Reading the interface of a minibinder for a hydrogenase maturation protease

Our target is a hydrogenase maturation protease from Planctomycetota, possibly just one domain of it, and our binder has 87 residues. Every structure and every change in binding described here is predicted, and none is measured.

Target sequence: MKLAALVIGLGNTLRGDDALGPIAAERVRQVVDPQAVRVINRCEPTPDLALELSKTGRAVFLDASIEGPADRVLVRRLQETHAAEALGHQLSLGTLLSLTRRLYDDVPEAFAITFPGRTFELSDRCLTPEAESAVATMVAKTLRVIESKQVIADA

Starting design: MSRRERRLKREVDEEIEELKENYEALVDALKERPFPKSVITALKQQFKREMKPYQVKYEHDEEFLEALEELLKKITKKFEEIIKERQ

Predicted structure:
Amino acid sequence: MKLAALVIGLGNTLRGDDALGPIAAERVRQVVDPQAVRVINRCEPTPDLALELSKTGRAVFLDASIEGPADRVLVRRLQETHAAEALGHQLSLGTLLSLTRRLYDDVPEAFAITFPGRTFELSDRCLTPEAESAVATMVAKTLRVIESKQVIADA
Amino acid sequence: MSRRERRLKREVDEEIEELKENYEALVDALKERPFPKSVITALKQQFKREMKPYQVKYEHDEEFLEALEELLKKITKKFEEIIKERQ
């Protein structure tokens, strides 16, 4: 009944390196047991994801970042946040987790796996070479997070 | 209709059904929990903003757009009912 893991690719596939999350998520989908691991793509975090998050013990968000070490895929453990003002703007992942607990009484252990994007232009549909080379690492780290009992995060 | 086309149509149909289920669950849960009126109002406004990307993504799919508009009306009405009750 409860999924072992939920993997969420975040980003717009029409905006250059913003496609990194969905591309990595789709590659995860190709190698996991779909009865144990569900993969969802979204342009941004949305409140409807709270129900999906409540149904799993572990969640991984795959995304491009604006900043960060140029040559490293980072794994960040996510924490709940209660910032009410965040609901009036773009929903942060921490606020989404808090919403999940407050609505459904259950929240996963959650992680973000990111790599810095170089371009986010609307007409650019190809990943930069740097982002393309990071996809395999993002997939490998995702698989470790969903399969490991103890996760070692960068932040 | 090719195998690829049938699969893509099924995926689009599943996407609208998932949105319906997830947002209906969200508003049902909001009714039963002590969220402040301001939070419920913010979630309503965020829901409306988040439907716009789907309108763009599927701008040439009239069936999807019709279902999305029905979802928008139904869920907005449910948000407004909850807000009214929190007077």

Two binder helices and the loop between them meet the target. On the first helix, N22 hydrogen-bonds to target D48 and E52, while L26, A29 and L30 gather around target L103. From the loop, R33 reaches target D105 and F35 rests on target L99, R102 and L103. The second helix runs past target T46, P47, L87 and H89. Each step edits the working design, the best one so far, and is judged against it.

Step 1. If L26E/L30R were the only difference from the starting design, would predicted binding stay the same?

Result: No, it falls sharply, and no reliable pose emerges. Both first-helix leucines lie against target L103. Putting charges on that greasy surface is probably costly, though we cannot divide the blame between the edits.

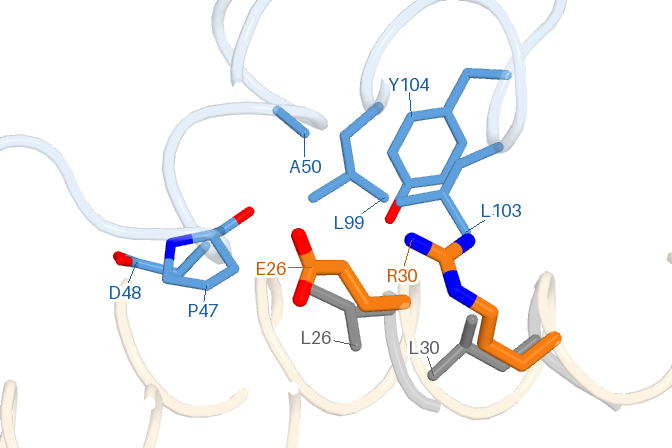
L26E/L30R laid onto the earlier pose near target L99, L103 and Y104, with old side chains gray, new ones orange and target residues blue. The close-ups each come from a single predicted structure, whose polar contacts are dashed; a bond that most other predictions lack is treated as absent in the text.

Step 2. Is L26W likely to harm binding?

Result: Yes, the predicted harm is large, and the binder finds no convincing placement. L26 touches target L103 and makes a backbone hydrogen bond to target Y104. Tryptophan is hydrophobic too, so its size or shape is the likelier problem.

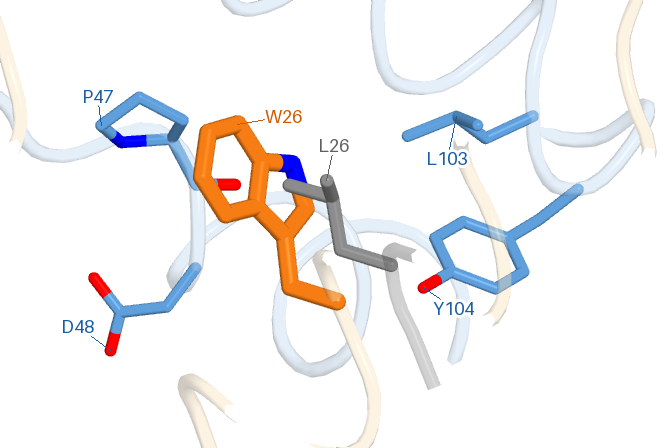
L26W beside target P47, D48, L103 and Y104.

Step 3. Can N22Y be expected to help engage the target?

Result: No, it is predicted to be severely detrimental, leaving the pose uncertain. N22, on the first helix, nestles among target D48, L51 and E52, hydrogen-bonding to the D48 backbone and to E52. A long aromatic side chain probably cannot reproduce that compact polar fit.

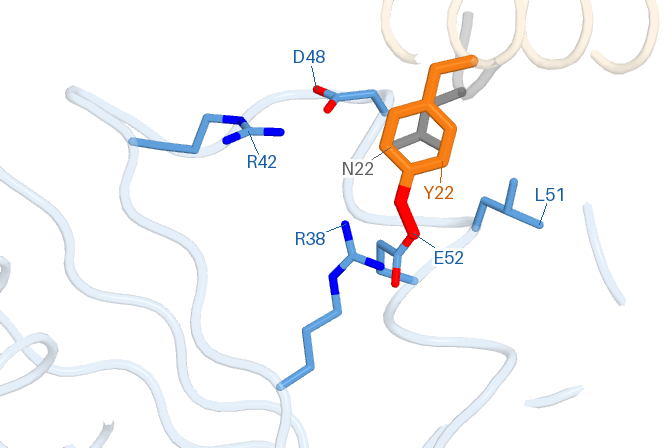
N22Y beside target D48, L51 and E52.

Step 4. True or false: L26A strengthens predicted binding.

Result: False; it gets weaker. Alanine only grazes target P47, D48 and Y104, and no longer leans on target L103. Binder N22 and A25 also lose target L51, and new contacts elsewhere do not compensate. With step 2, this suggests a space that leucine fills and alanine leaves partly empty.

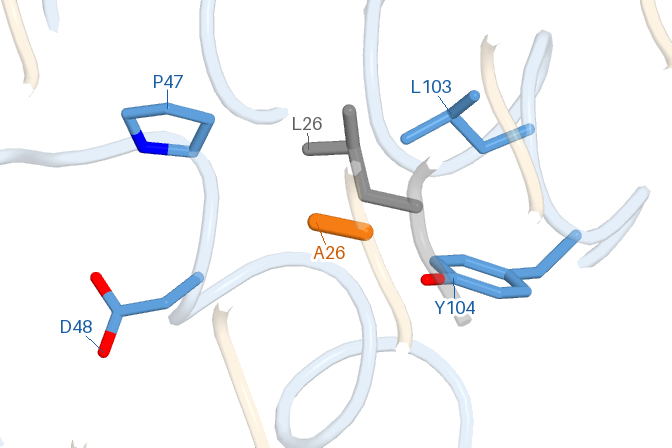
L26A beside target P47, D48, L103 and Y104.

Step 5. With A25I/R33F as the only difference, would modelled binding hold steady?

Result: No, it drops steeply, with no dependable pose. A25, on the first helix, sits against target L51, where isoleucine may be crowded. In the loop, R33 hydrogen-bonds to the backbone of target R102 and L103 and forms a salt bridge with target D105, which a phenyl ring cannot do. This step alone cannot separate the two edits.

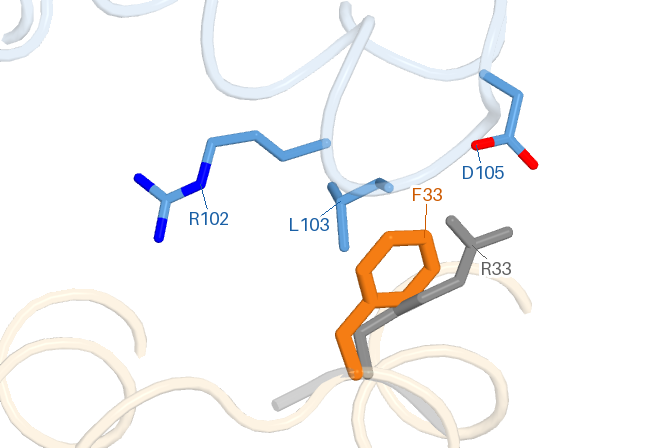
R33F laid onto the earlier pose near target R102, L103 and D105.

Step 6. Is Q46W/K48Q likely to be harmful?

Result: No, binding is predicted to improve, and this becomes the working design. On the second helix, Q46 touches only target P47. Tryptophan spreads across target E44, T46, P47, H89, Q90 and L91 and hydrogen-bonds to the backbone of target G88. Binder position 48 has no lasting target contact before or after. The broad ring bridging two target loops is the likely cause, although neither edit is tried alone.

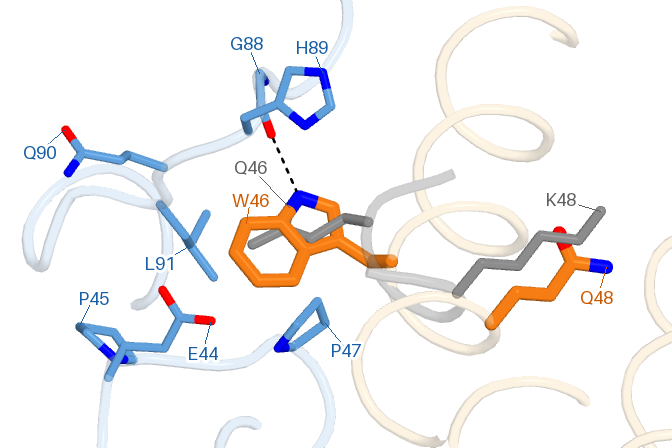
Q46W/K48Q with target E44, P47, G88, H89, Q90 and L91.

Step 7. Can V39E be regarded as beneficial?

Result: Yes, the prediction improves, so E39 joins the working design. By now V39, early in the second helix, has no persistent target contact. The longer glutamate lies along target L87 and forms a salt bridge with target R102. It seems to suit a spot offering a greasy surface for its stem and a positive partner for its tip.

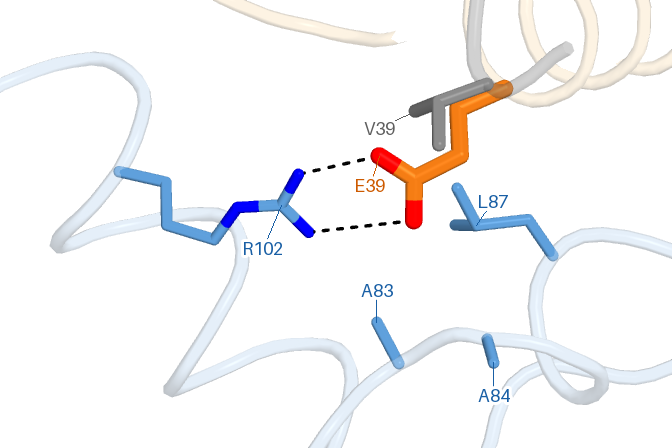
V39E beside target L87 and R102.

Step 8. True or false: L43W tightens computed binding.

Result: False; it becomes far weaker. L43, on the second helix, fits against target P47, L87 and L99. Tryptophan keeps these and adds target L91, but on the first helix E18 loses its salt bridge to target R38, and N22 loses target L51 and its hydrogen bond to target E52. The ring may wedge the binder out of position, so a local gain can cost contacts far away.

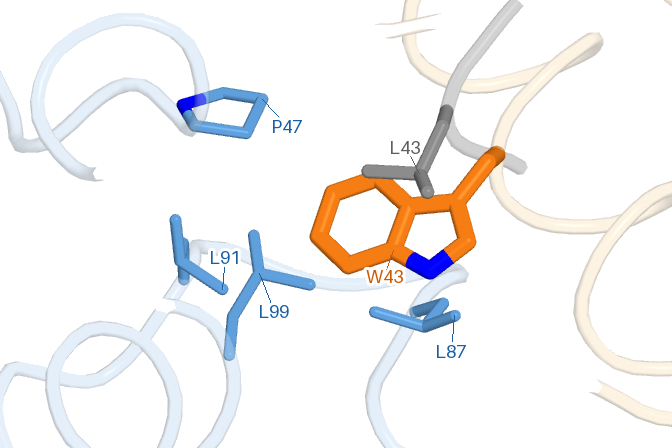
L43W among target P47, L87, L91 and L99.

Step 9. If Y23F/L26A were the only difference from the working design, would predicted binding be unchanged?

Result: No, it decreases greatly. At first-helix position 23, phenylalanine rests on target D48 as tyrosine does. A26 keeps the backbone bond to target Y104 but gives up leucine's packing on target P47 and L103. Binder N22 also loses its bond to target E52, and W46 leaves target E44. Step 4 makes L26A a suspect, but the share of Y23F is unknown.

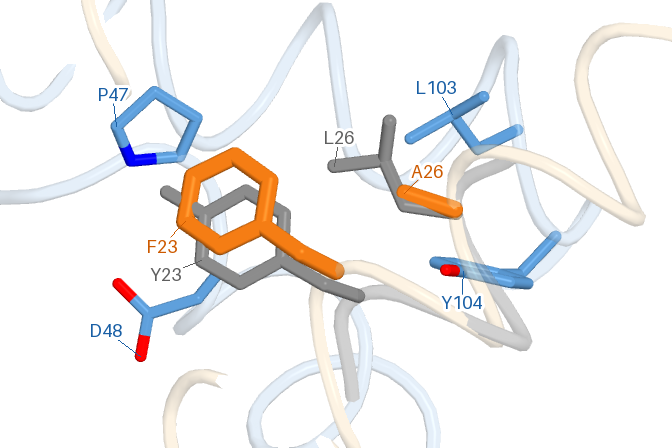
Y23F/L26A beside target P47, D48, L103 and Y104.

Step 10. Is R33F alone likely to hurt binding?

Result: Yes, the predicted loss is large, and no trustworthy pose remains. Arginine's bonds to target R102, L103 and D105 are traded for a rigid, nonpolar ring. This edit could account for step 5 by itself, which leaves the effect of A25I open.

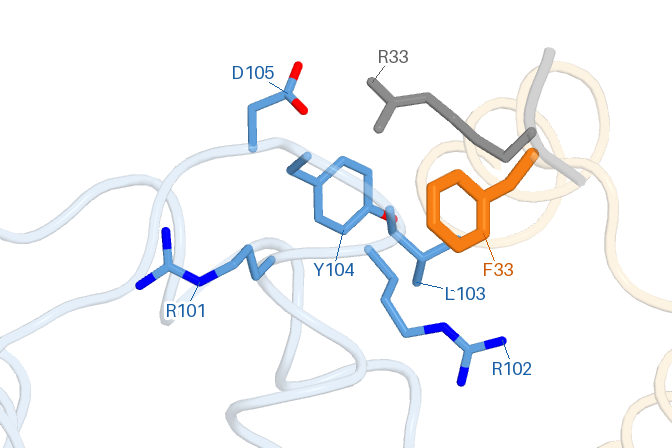
R33F laid onto the earlier pose near target R102, L103 and D105.

Step 11. Can R33Q be expected to benefit binding?

Result: No, it is predicted to be inconsequential, and R33 stays. Glutamine merely brushes target R102, L103 and D105, without arginine's hydrogen bonds or salt bridge. Those bonds therefore look dispensable, and phenylalanine's trouble more likely lies in its shape or nonpolar character.

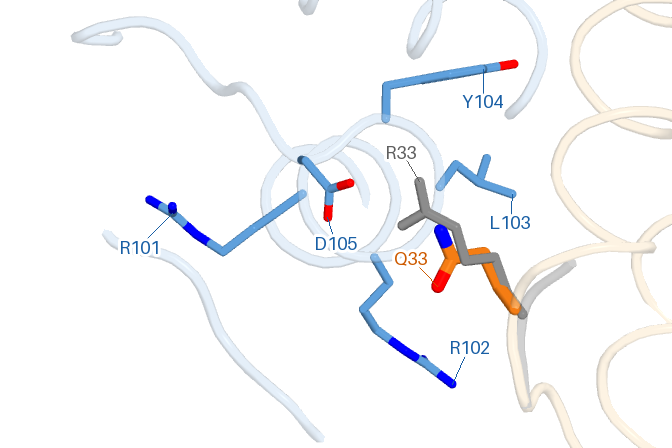
R33Q beside target R102, L103 and D105.

Step 12. True or false: A29L strengthens modelled binding.

Result: False; it weakens. Leucine touches target L103 and Y104 just as alanine does on the first helix. However, A25 loses target L51, L26 its backbone bond to target Y104, and R33 its bond to target R102. The added hydrophobic bulk may nudge the helix away.

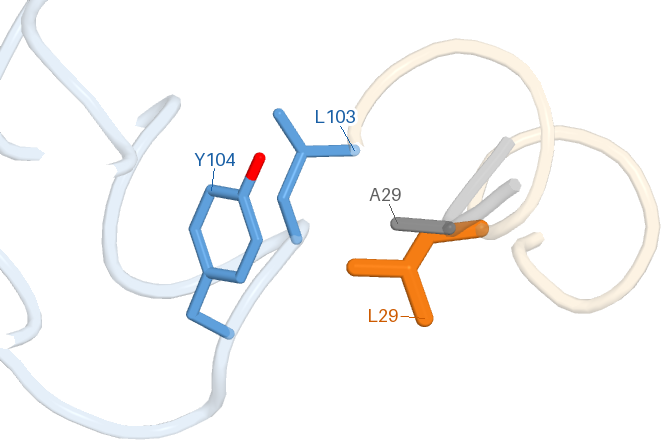
A29L against target L103 and Y104.

Step 13. With R33K as the only difference, would predicted binding remain the same?

Result: Yes, roughly, and the edit is not kept. Lysine preserves the salt bridge to target D105 while dropping the bonds to the target backbone. As in step 11, a flexible polar side chain seems sufficient.

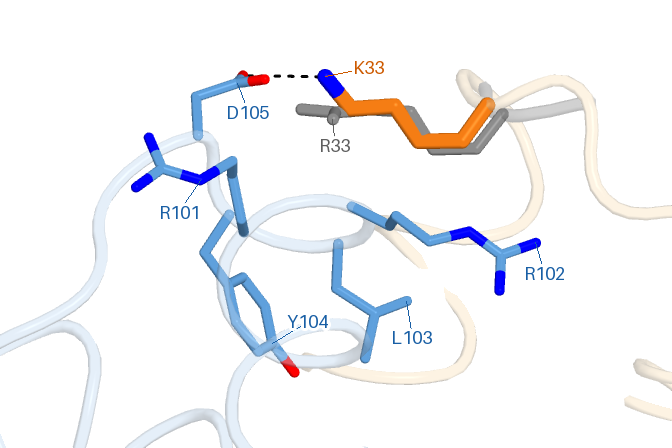
R33K beside target R102, L103 and D105.

Step 14. Is A29N/R49K likely to be harmful?

Result: No, it is predicted to be neutral, and the working design stands. N29 keeps target Y104 but loses target L103. On the second helix, K49 exchanges arginine's bond to the target G88 backbone for one to the target H89 backbone, plus a salt bridge with target E44. The effects could offset each other, or position 29 may accept asparagine more readily than leucine.

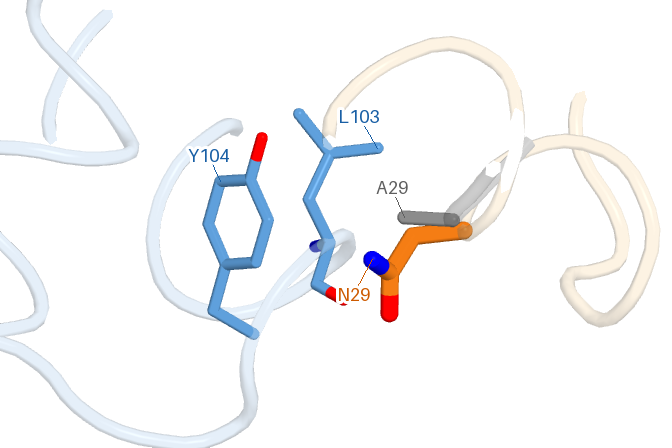
A29N beside target L103 and Y104.

Step 15. Can E50Q be regarded as helpful?

Result: Yes, it is predicted to be beneficial, and the working design takes it on. E50, on the second helix, lies against target T46 with its negative charge near target D48. Glutamine keeps that packing and hydrogen-bonds to target D48. A likely repulsion becomes an attraction with hardly any change in size.

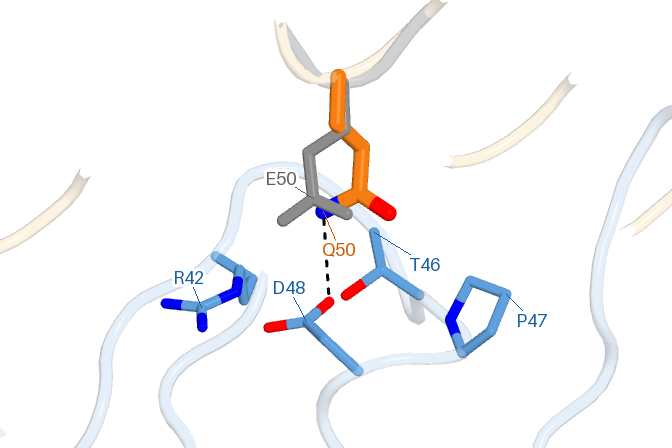
E50Q beside target T46 and D48.

Step 16. True or false: L19F improves predicted binding.

Result: False; it is essentially unchanged, and L19 remains. This first-helix leucine rests on target D48, which phenylalanine only skims. The contact appears to contribute little.

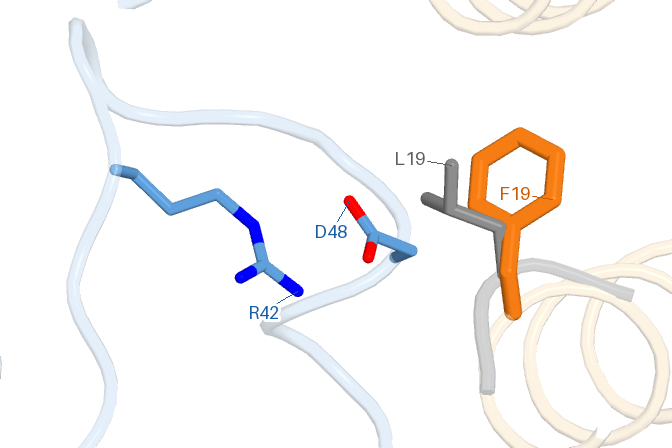
L19F near target R42 and D48.

Step 17. If R49D were the only difference, would computed binding remain the same?

Result: Yes, about the same, so R49 stays. Aspartate loses arginine's hydrogen bond to the target G88 backbone and finds no regular partner. Since even reversing the charge matters little, this position seems peripheral.

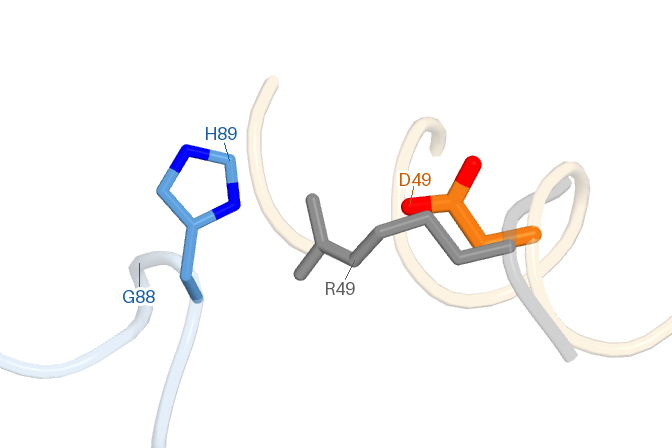
R49D near target G88 and H89.

The best design overall is the one from step 15, carrying V39E/Q46W/K48Q/E50Q. Its interface is modelled with confidence, and it is predicted to bind far better than the start.

Final design: MSRRERRLKREVDEEIEELKENYEALVDALKERPFPKSEITALKQWFQRQMKPYQVKYEHDEEFLEALEELLKKITKKFEEIIKERQ

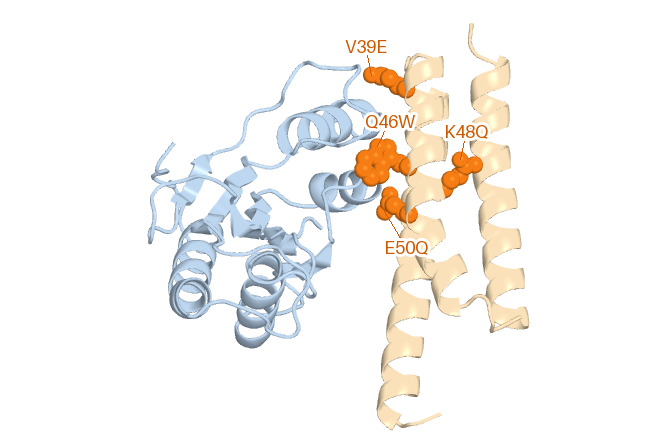
The final complex, with the target pale blue, the binder pale orange and side chains that differ from the start as orange spheres.

What does this target want from a binder? The predictions favor leucines at binder positions 26 and 43, fitted to the hydrophobic surface around target P47, L87, L99 and L103, with L30 and F35 alongside. They favor compact, polar N22 at target D48 and E52, and alanine over leucine at 29. On the second helix, they favor a broad aromatic at 46 spanning the target loops, a glutamate at 39 facing target R102, and a neutral hydrogen-bonding amide at 50 beside target D48. Position 33 accepts arginine, lysine or glutamine, and positions 19 and 49 look forgiving. The predictions argue against large rings at 22, 26, 33 and 43, against shrinking L26, against charging positions 26 and 30 together, and against a negative charge at 50.